# Side-chain swaps in a minibinder against the Pichia cyclin-dependent kinases regulatory subunit

The target is the cyclin-dependent kinases regulatory subunit from Pichia.

Target sequence: MQDLQQEQAQAQEQAKAQAQAQAQAQLQRHQQQHPSHYGASQVPRPKPLTPQERERIFAYRDKYYYSPRYADDDYEYRHVALPRDMLKIIPSDFFDESGTFKILLEDEWRSQLGITQSLGWVHYGCHAPEPHILLFRKPKN

Starting binder sequence: MSEFERIFRKLLRGYSRSERRYLRTHIGIYLARFKLMKSPEEFERILKKDLKMIIEYYRRLRR

Folding the sequences together gives this model.
């Protein structure tokens, strides 16, 4: 009993460490493409949502708009439009000083905001005229 | 070349290579909107204005 619980706890900690390393690598790669954006090494990550915040946010999931895909030679693209009323309840540390979204890591847009799409999508900006529209791209390789 | 692509390419000519690459990542948003609009002239006017906003945002991101 105790040995199994120890092994499960150790496996969970290893999985968390792997997830953090993958998130750090994703952040590094994103920063490499946009070296001056948000000073991403200095930009604090948003805190995980409380259960109450998550419940309120996830109630909007049925109203998310997922665009068809489009592509250039290097990437596939997609945009996701969040309901404007939802932006009022998202914690402020998801946004920069100008009131637009920070560049979000996969866990932040997938697990915290409930955006559901296949693996490999990277958030890289918002549609500036309508900042509730988040822009995603995926390498074709 | 479609009328949408002609308008989009025309308006990108005033931007740098890196700026044009970023603006092209917005092409799917404007393609969907072009299909809903009946006036190419109105679409071009709106797109021209929007591209300036998008570039101001992009330049801020680069700083």
């Amino acid at each position: 009993m105790q040995d199994l619980q120890q092994e499960q706890a150790q496996a969970q900690e290893q999985a968390k460490a792997q997830a953090q390393a993958q998130a750090q690598a994703q952040l590094q790669r994103h920063q490499q493409q946009h070296p001056s954006h948000y000073g991403a090494s200095q930009v604090p990550r948003p805190k995980p949502l409380t259960p109450q915040e998550r419940e309120r946010i996830f109630a909007y999931r049925d109203k998310y708009y997922y665009s068809p895909r489009y592509a250039d030679d290097d990437y596939e693209y997609r945009h996701v439009a969040l309901p404007r009323d939802m932006l009022k309840i998202i914690p402020s540390d998801f946004f920069d000083e100008s009131g637009t979204f920070k560049i979000l890591l996969e866990d932040e847009w997938r697990s915290q905001l409930g955006i559901t799409q296949s693996l490999g999508w990277v958030h890289y900006g918002c549609h500036a005229p309508e900042p509730h529209i988040l822009l995603f791209r995926k390498p074709k390789n | 070349m479609s009328e949408f692509e002609r308008i989009f390419r025309k308006l990108l000519r005033g931007y740098s290579r890196s700026e044009r690459r970023y603006l092209r990542t917005h092409i799917g948003i404007y393609l969907a909107r072009f299909k809903l609009m009946k006036s190419p002239e109105e679409f071009e006017r709106i797109l021209k204005k929007d591209l300036k906003m998008i570039i101001e945002y992009y330049r801020r991101l680069r700083r």

All structures and binding outcomes described here are computed, and none has been measured.

## 1. Ile54 to Tyr

The starting binder serves as the reference until a design is predicted to surpass it. Its Ile54, in helix 3, rests against the target's loop residues His127 and Pro129. Swapping it for Tyr is predicted to impair binding, and the swap is dropped. No reliable model of the complex emerges. A site that suits a compact aliphatic side chain may lack room for a phenol ring.

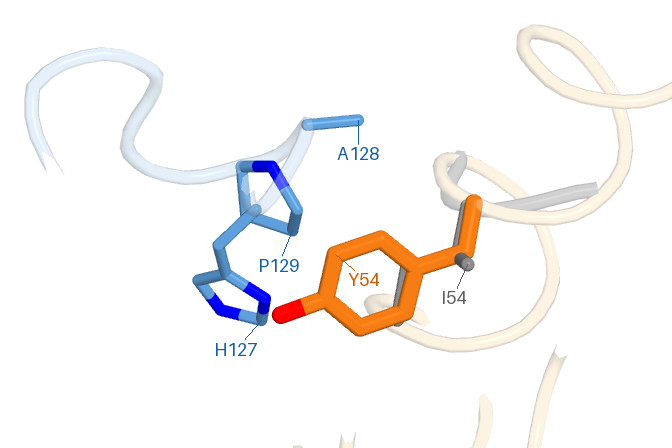
Ile54 to Tyr, laid onto the earlier pose near His127, Ala128 and Pro129, with the old side chain gray, the new one orange and target residues blue. Each close-up shows one of several predicted models, with close polar atoms joined by dashes; only those that persist from model to model count as bonds in the text.

## 2. Leu61 to Ala

Leu61, near the end of binder helix 3, leans on the target's Tyr38. Shortening it to Ala is predicted to be harmless but brings no gain, so the reference stands. Ala61 only grazes target His37 and Tyr38. Binder Tyr22 also leaves target Tyr124, and binder Tyr57 and Arg60 lose hydrogen bonds to the target's Cys126 backbone and Ser98, respectively. These contacts appear dispensable in this setting.

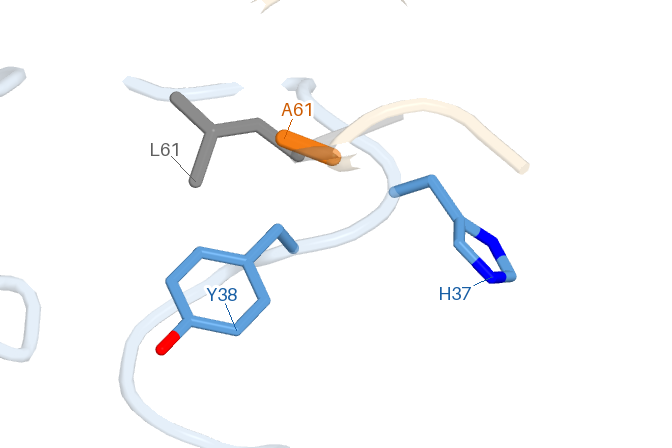
Leu61 to Ala, beside target His37 and Tyr38.

## 3. Asp50 to Glu

Asp50 in binder helix 3 lies against the target's Pro129. With Glu in its place, predicted binding is essentially unchanged, and Asp is retained. Glu50 keeps both the charge and the proline contact, so its extra methylene presumably finds nothing new to do.

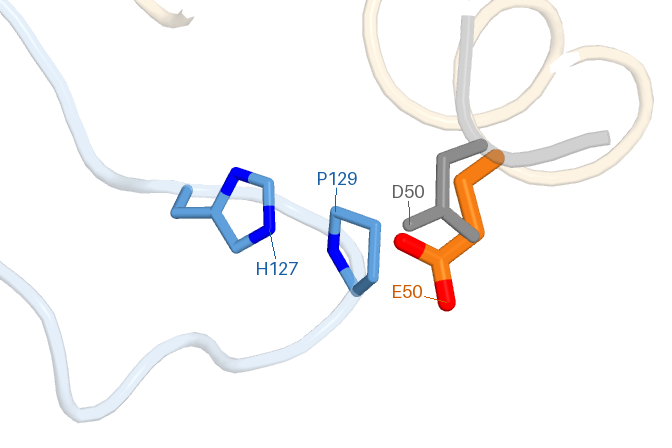
Asp50 to Glu, near target His127 and Pro129.

## 4. Leu61 to Ile

Binder Leu61, the partner of target Tyr38, now becomes its isomer Ile. This swap is predicted to be neutral and is not kept. Ile61 merely brushes target Tyr38 and Tyr124. Since both Ala and Ile loosen the contact without penalty, position 61 probably contributes little.

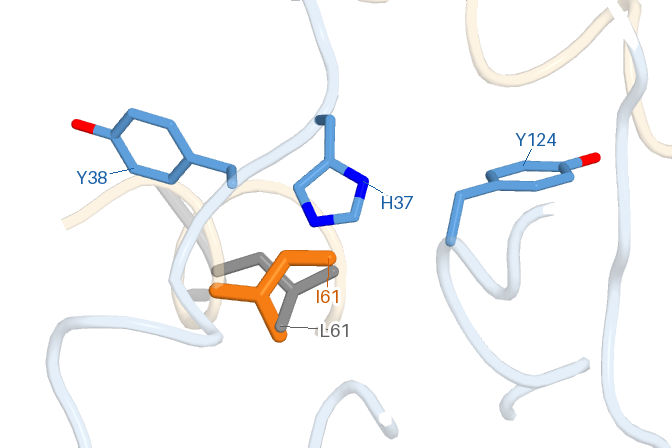
Leu61 to Ile, with target His37, Tyr38 and Tyr124.

## 5. Tyr57 to Arg

Tyr57 in binder helix 3 covers the target's Gly125, Cys126 and Ala128 and hydrogen-bonds to the Cys126 backbone. Replacing it with Arg leaves predicted binding about the same, so Tyr stays.

Arg57 still touches target Cys126 and Ala128, and it reaches a neighbouring target loop, forming a salt bridge with Asp96 and hydrogen bonds with Ser98 and Thr100. Binder His26 picks up a hydrogen bond to the Cys126 backbone, while binder Tyr22 loses target Tyr124 and Arg60 loses its bond to Ser98. Gains and losses seem to cancel here.

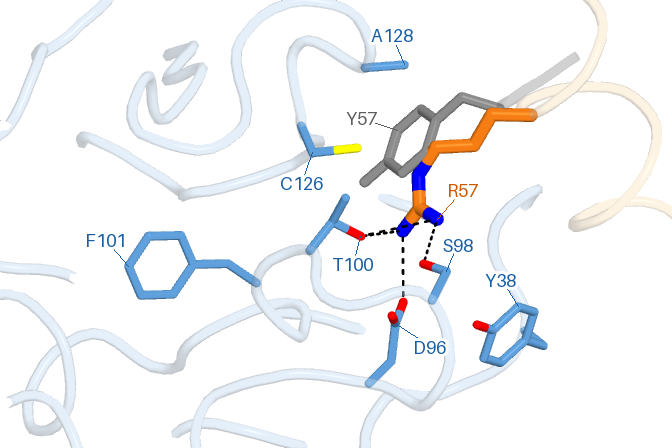
Tyr57 to Arg, among target Asp96, Ser98, Thr100, Cys126 and Ala128.

## 6. Asp50 to Met and Arg60 to His

This design changes two residues of binder helix 3: Asp50, which touches target Pro129, and Arg60, which forms a salt bridge with target Asp96 and a hydrogen bond with Ser98. The pair is predicted to be harmful and is set aside. The binder cannot be placed with confidence. Histidine is shorter than arginine and mostly uncharged, so it may fail to engage the Asp96 loop, but Met50 could equally be responsible.

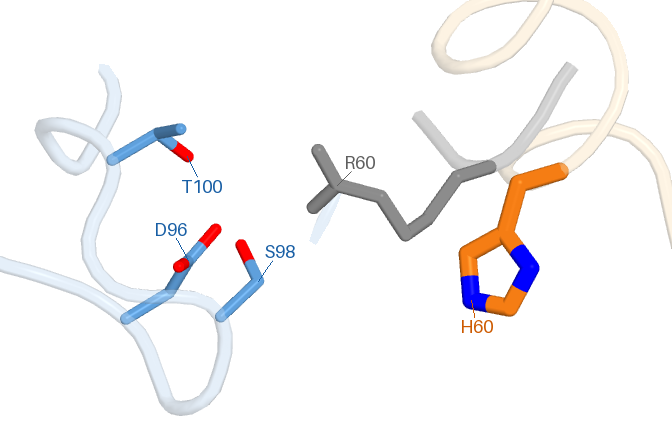
Arg60 to His, laid onto the earlier pose beside target Asp96, Ser98 and Thr100.

## 7. Tyr22 to Glu

Tyr22 in binder helix 2 sits against Tyr124, on a target strand. Swapping it for Glu is predicted to improve binding, and this design becomes the reference.

Glu22 makes no lasting contact with the target, but binder His26, one turn along, gains a hydrogen bond to target His127. Removing the ring may let the helix settle more favourably. That can only be part of the explanation, since designs 2 and 5 also lose the Tyr22 contact and gain nothing overall.

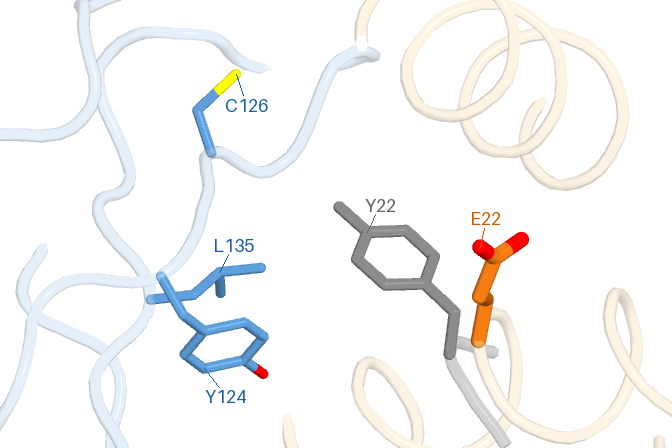
Tyr22 to Glu, near target Tyr124, Cys126 and Leu135.

## 8. Met53 to Val and Tyr57 to Phe

In binder helix 3, Met53 touches target Pro129, while Tyr57 lies over Gly125, Cys126 and Ala128 and bonds to the Cys126 backbone. Introducing Val and Phe together is predicted to impair binding, and neither is kept.

Val53 contacts target Ala128 and Pro129. Phe57 retains Cys126 and Ala128 but loses Gly125 and, lacking a hydroxyl, the hydrogen bond. Binder Arg60 also lets go of target Ser98. The missing hydroxyl is one candidate, although design 2 loses the same bonds harmlessly. Valine's poor helix propensity is another.

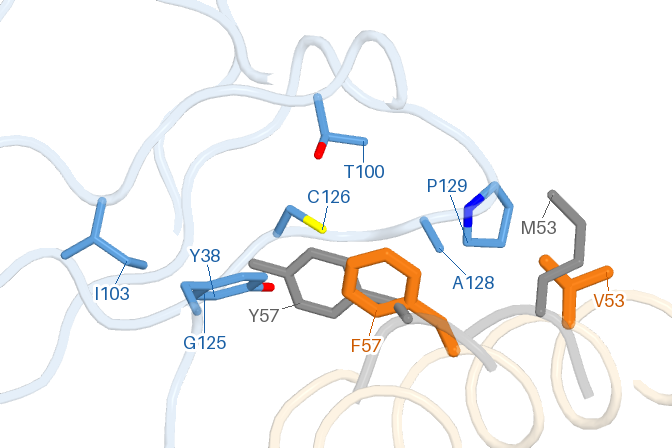
Met53 to Val and Tyr57 to Phe, with target Gly125, Cys126, Ala128 and Pro129.

## 9. Tyr57 to Arg with Glu22 present

Binder Tyr57, still spanning target Gly125, Cys126 and Ala128, is again swapped for Arg, now in the reference carrying Glu22. The prediction is a severe impairment of binding, so Tyr remains. No dependable pose is found.

The same swap is neutral in design 5, which differs only at position 22. Perhaps the binder can spare either tyrosine but not both, though no contacts are available to confirm this. Tolerance of a swap evidently depends on the surrounding sequence.

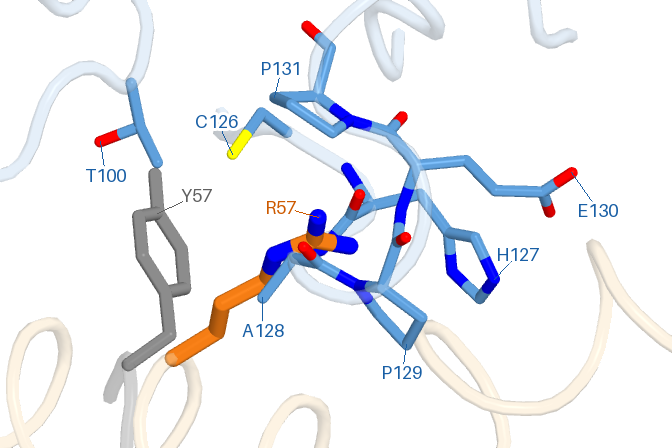
Tyr57 to Arg, laid onto the earlier pose near target Thr100, Cys126, His127 and Ala128.

## 10. Thr25 to Ile

Thr25 in binder helix 2 contacts the target's strand residues Tyr77 and Tyr124, hydrogen-bonding to the latter. Ile at this position is predicted to be harmful and is not adopted. It still touches both rings, but the hydrogen bonding disappears. In this reference, a small polar side chain seems to suit the site better than a larger, purely hydrophobic one.

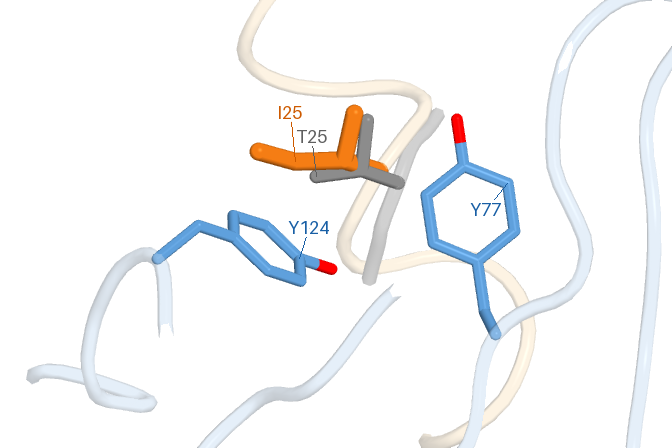
Thr25 to Ile, beside target Tyr77 and Tyr124.

## 11. His26 to Ser and Met53 to Arg

His26 in binder helix 2 hydrogen-bonds to target His127 and rests on Leu135, while Met53 in helix 3 meets target Pro129. Swapping them for Ser and Arg is predicted to impair binding greatly, and the reference is unchanged. The model offers no trustworthy pose. Serine may be too short to reach the histidine's partners, and arginine brings charge to a nonpolar contact, but their effects cannot be separated.

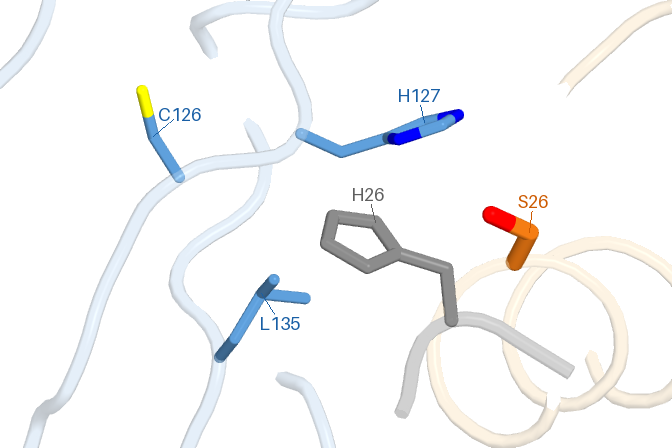
His26 to Ser, near target Cys126, His127 and Leu135.

## 12. Arg33 to Asn

Arg33 in binder helix 2 forms a salt bridge with the target's loop residue Glu130. Asn here is predicted to be very harmful, so Arg is retained. The complex no longer has a well-defined pose. Asparagine has neither the charge nor the reach of arginine, which suggests that this ion pair helps anchor the binder.

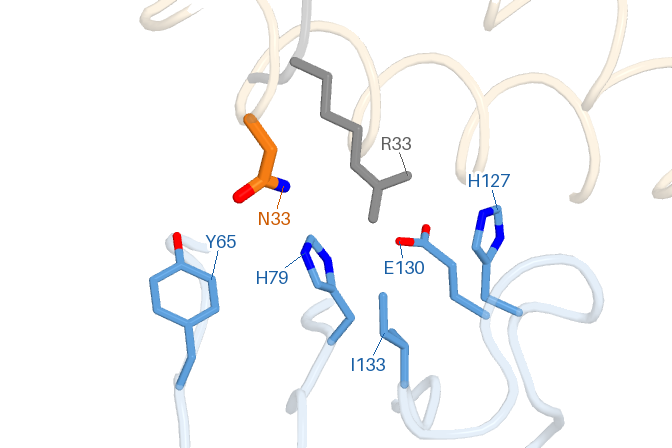
Arg33 to Asn, laid onto the earlier pose near target His79, His127 and Glu130.

## 13. Ser18 to Glu and Gly28 to Pro

Both swaps fall in binder helix 2, where Ser18 has no persistent target contact and Gly28 only skims target Tyr70 and His79. Together they are predicted to improve binding substantially, and both pass into a new reference.

Pro28 now rests on target Tyr70, while Glu18 remains without a steady partner. Binder Thr25 gives up its side-chain hydrogen bond and packing with target Tyr124, so those contacts are not always needed. Proline rings sit well against aromatic faces, and replacing glycine restricts the backbone, possibly favouring a shape that fits the target. Glu18 might instead help by stabilising the start of the helix. Neither swap is tested alone.

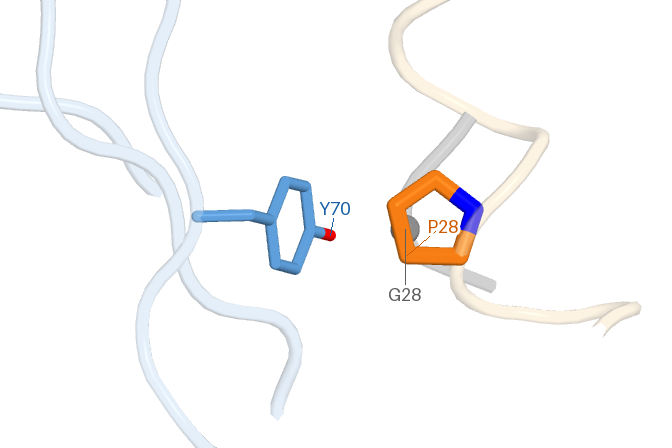
Gly28 to Pro, beside target Tyr70.

## 14. Pro28 to Gln and Arg33 to Asn

This design swaps binder Pro28, which touches target Tyr70, and Arg33, which pairs with target Glu130. A large loss of binding is predicted, and both swaps are discarded. The binder shifts, leaving Gln28 without a stable contact and Asn33 only grazing target Tyr124. Because Asn33 alone is predicted to be very harmful in design 12, this result says little about Pro28 itself.

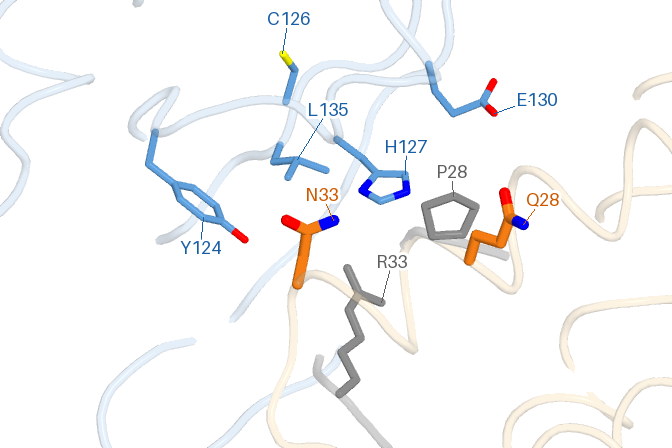
Pro28 to Gln and Arg33 to Asn, with the old binder laid onto the new pose near target Tyr124, His127 and Glu130.

## 15. Met53 to Ile and Tyr57 to Arg

Binder Met53, on target Pro129, becomes Ile, and Tyr57, on target Gly125, Cys126 and Ala128, becomes Arg. The combination is predicted to impair binding severely and is not carried forward.

Ile53 touches target Ala128 and Pro129, and Arg57 again engages Asp96, Ser98 and Thr100. However, the pose moves. Binder Pro28 gains target Tyr77 and Ala32 gains Tyr70, but binder Arg21 loses its salt bridge to Asp74, Thr25 leaves Tyr77, and His26 stops packing against His127. The new contacts may come at the expense of helix 2's seating. Design 9 makes Arg57 a suspect, without clearing Ile53.

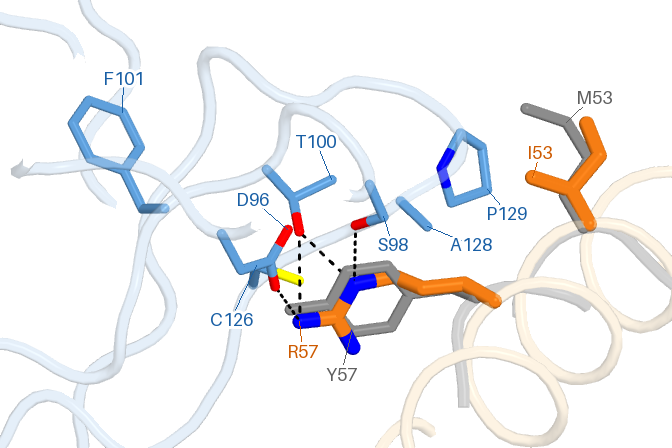
Met53 to Ile and Tyr57 to Arg, with the old binder laid onto the new pose near target Asp96, Ser98, Thr100, Ala128 and Pro129.

## 16. Arg24 to Lys and Met53 to Arg

Arg24 in binder helix 2 has no regular target partner, whereas Met53 lies against target Pro129. Lys24 and Arg53 together are predicted to be strongly harmful, and the reference holds. No convincing pose results. Lys preserves the charge at position 24, so suspicion falls on Arg53, which also appears in design 11 but is never tested alone.

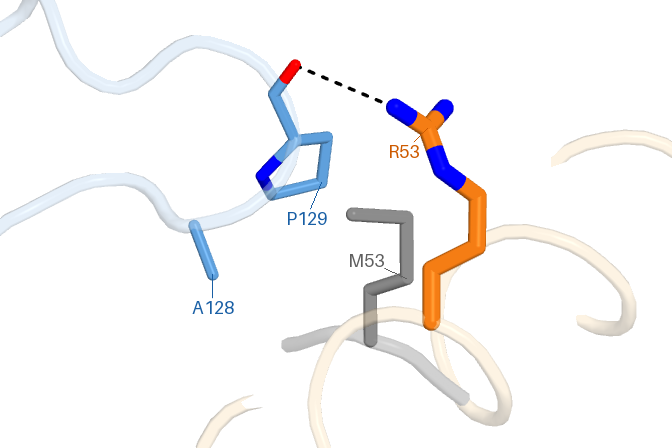
Met53 to Arg, beside target Ala128 and Pro129.

## 17. Pro28 to Trp and Ile29 to Asn

In binder helix 2, Pro28 meets target Tyr70, and Ile29 nestles among target His79, His127 and Ile133. With Trp and Asn in their places, predicted binding is greatly impaired, so neither is kept. The binder's placement becomes uncertain. Tryptophan may crowd Tyr70, or asparagine may put an unsatisfied amide into a site suited to a hydrophobic group.

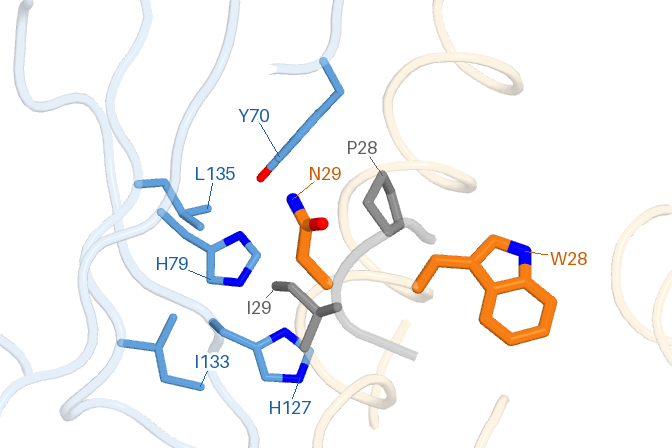
Pro28 to Trp and Ile29 to Asn, laid onto the earlier pose near target Tyr70, His79, His127 and Ile133.

## 18. Ala32 to Phe

Ala32 in binder helix 2 makes no sustained contact with the target. Enlarging it to Phe is predicted to be very harmful, and Ala stays. Phe32 finds no steady partner either, and the only contact lost is a hydrogen bond from binder Arg60 to target Thr100. The contacts do not account for so large an effect.

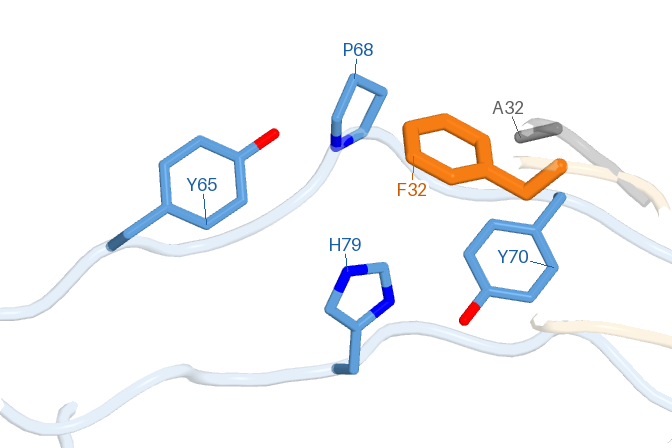
Ala32 to Phe, with the old binder laid onto the new pose near target Tyr65, Pro68, Tyr70 and His79.

## The resulting binder and what the target favours

The best overall is design 13, which carries Tyr22 to Glu, Ser18 to Glu and Gly28 to Pro. Its interface is modelled with confidence, and it is predicted to bind far better than the starting binder.

Final binder sequence: MSEFERIFRKLLRGYSREERRELRTHIPIYLARFKLMKSPEEFERILKKDLKMIIEYYRRLRR

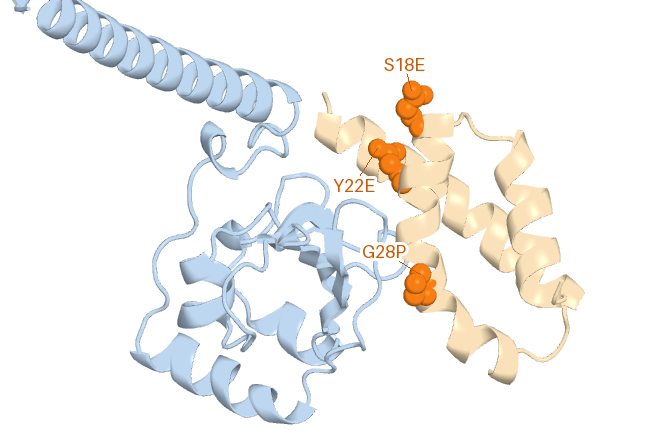
The final complex, with the target pale blue, the binder pale orange and side chains that differ from the start as orange spheres.

The predictions favour a binder whose two helices flank the target's His127 to Glu130 loop. On helix 2, the clearest need is a long, positive side chain at 33 for target Glu130. Hydrophobic Ile29 meets target His79, His127 and Ile133, while His26 and Tyr30 provide rings that touch and hydrogen-bond to His127. Thr is preferred to Ile at 25, by target Tyr77. Pro28 against target Tyr70 is favoured in combination with Glu18, and Glu is preferred to Tyr at 22. Binder Arg21 pairs with target Asp74, though neither it nor Tyr30 is varied.

On helix 3, the predictions favour nonpolar Met53 and Ile54 against target Pro129, and Tyr57 for its ring and its hydrogen bond to the Cys126 backbone. Arg60 supplies hydrogen bonds to target Ser98 and Thr100. Position 50 accepts Asp or Glu, and 61 accepts Leu, Ile or Ala, at least in the starting binder.

The predictions argue against large aromatic residues at 32 and 54, Asn at 33, and Arg at 57 once Glu22 is present. With less certainty, because they appear only in paired swaps, they also disfavour Arg at 53, Ser at 26, His at 60, Trp at 28 and Asn at 29.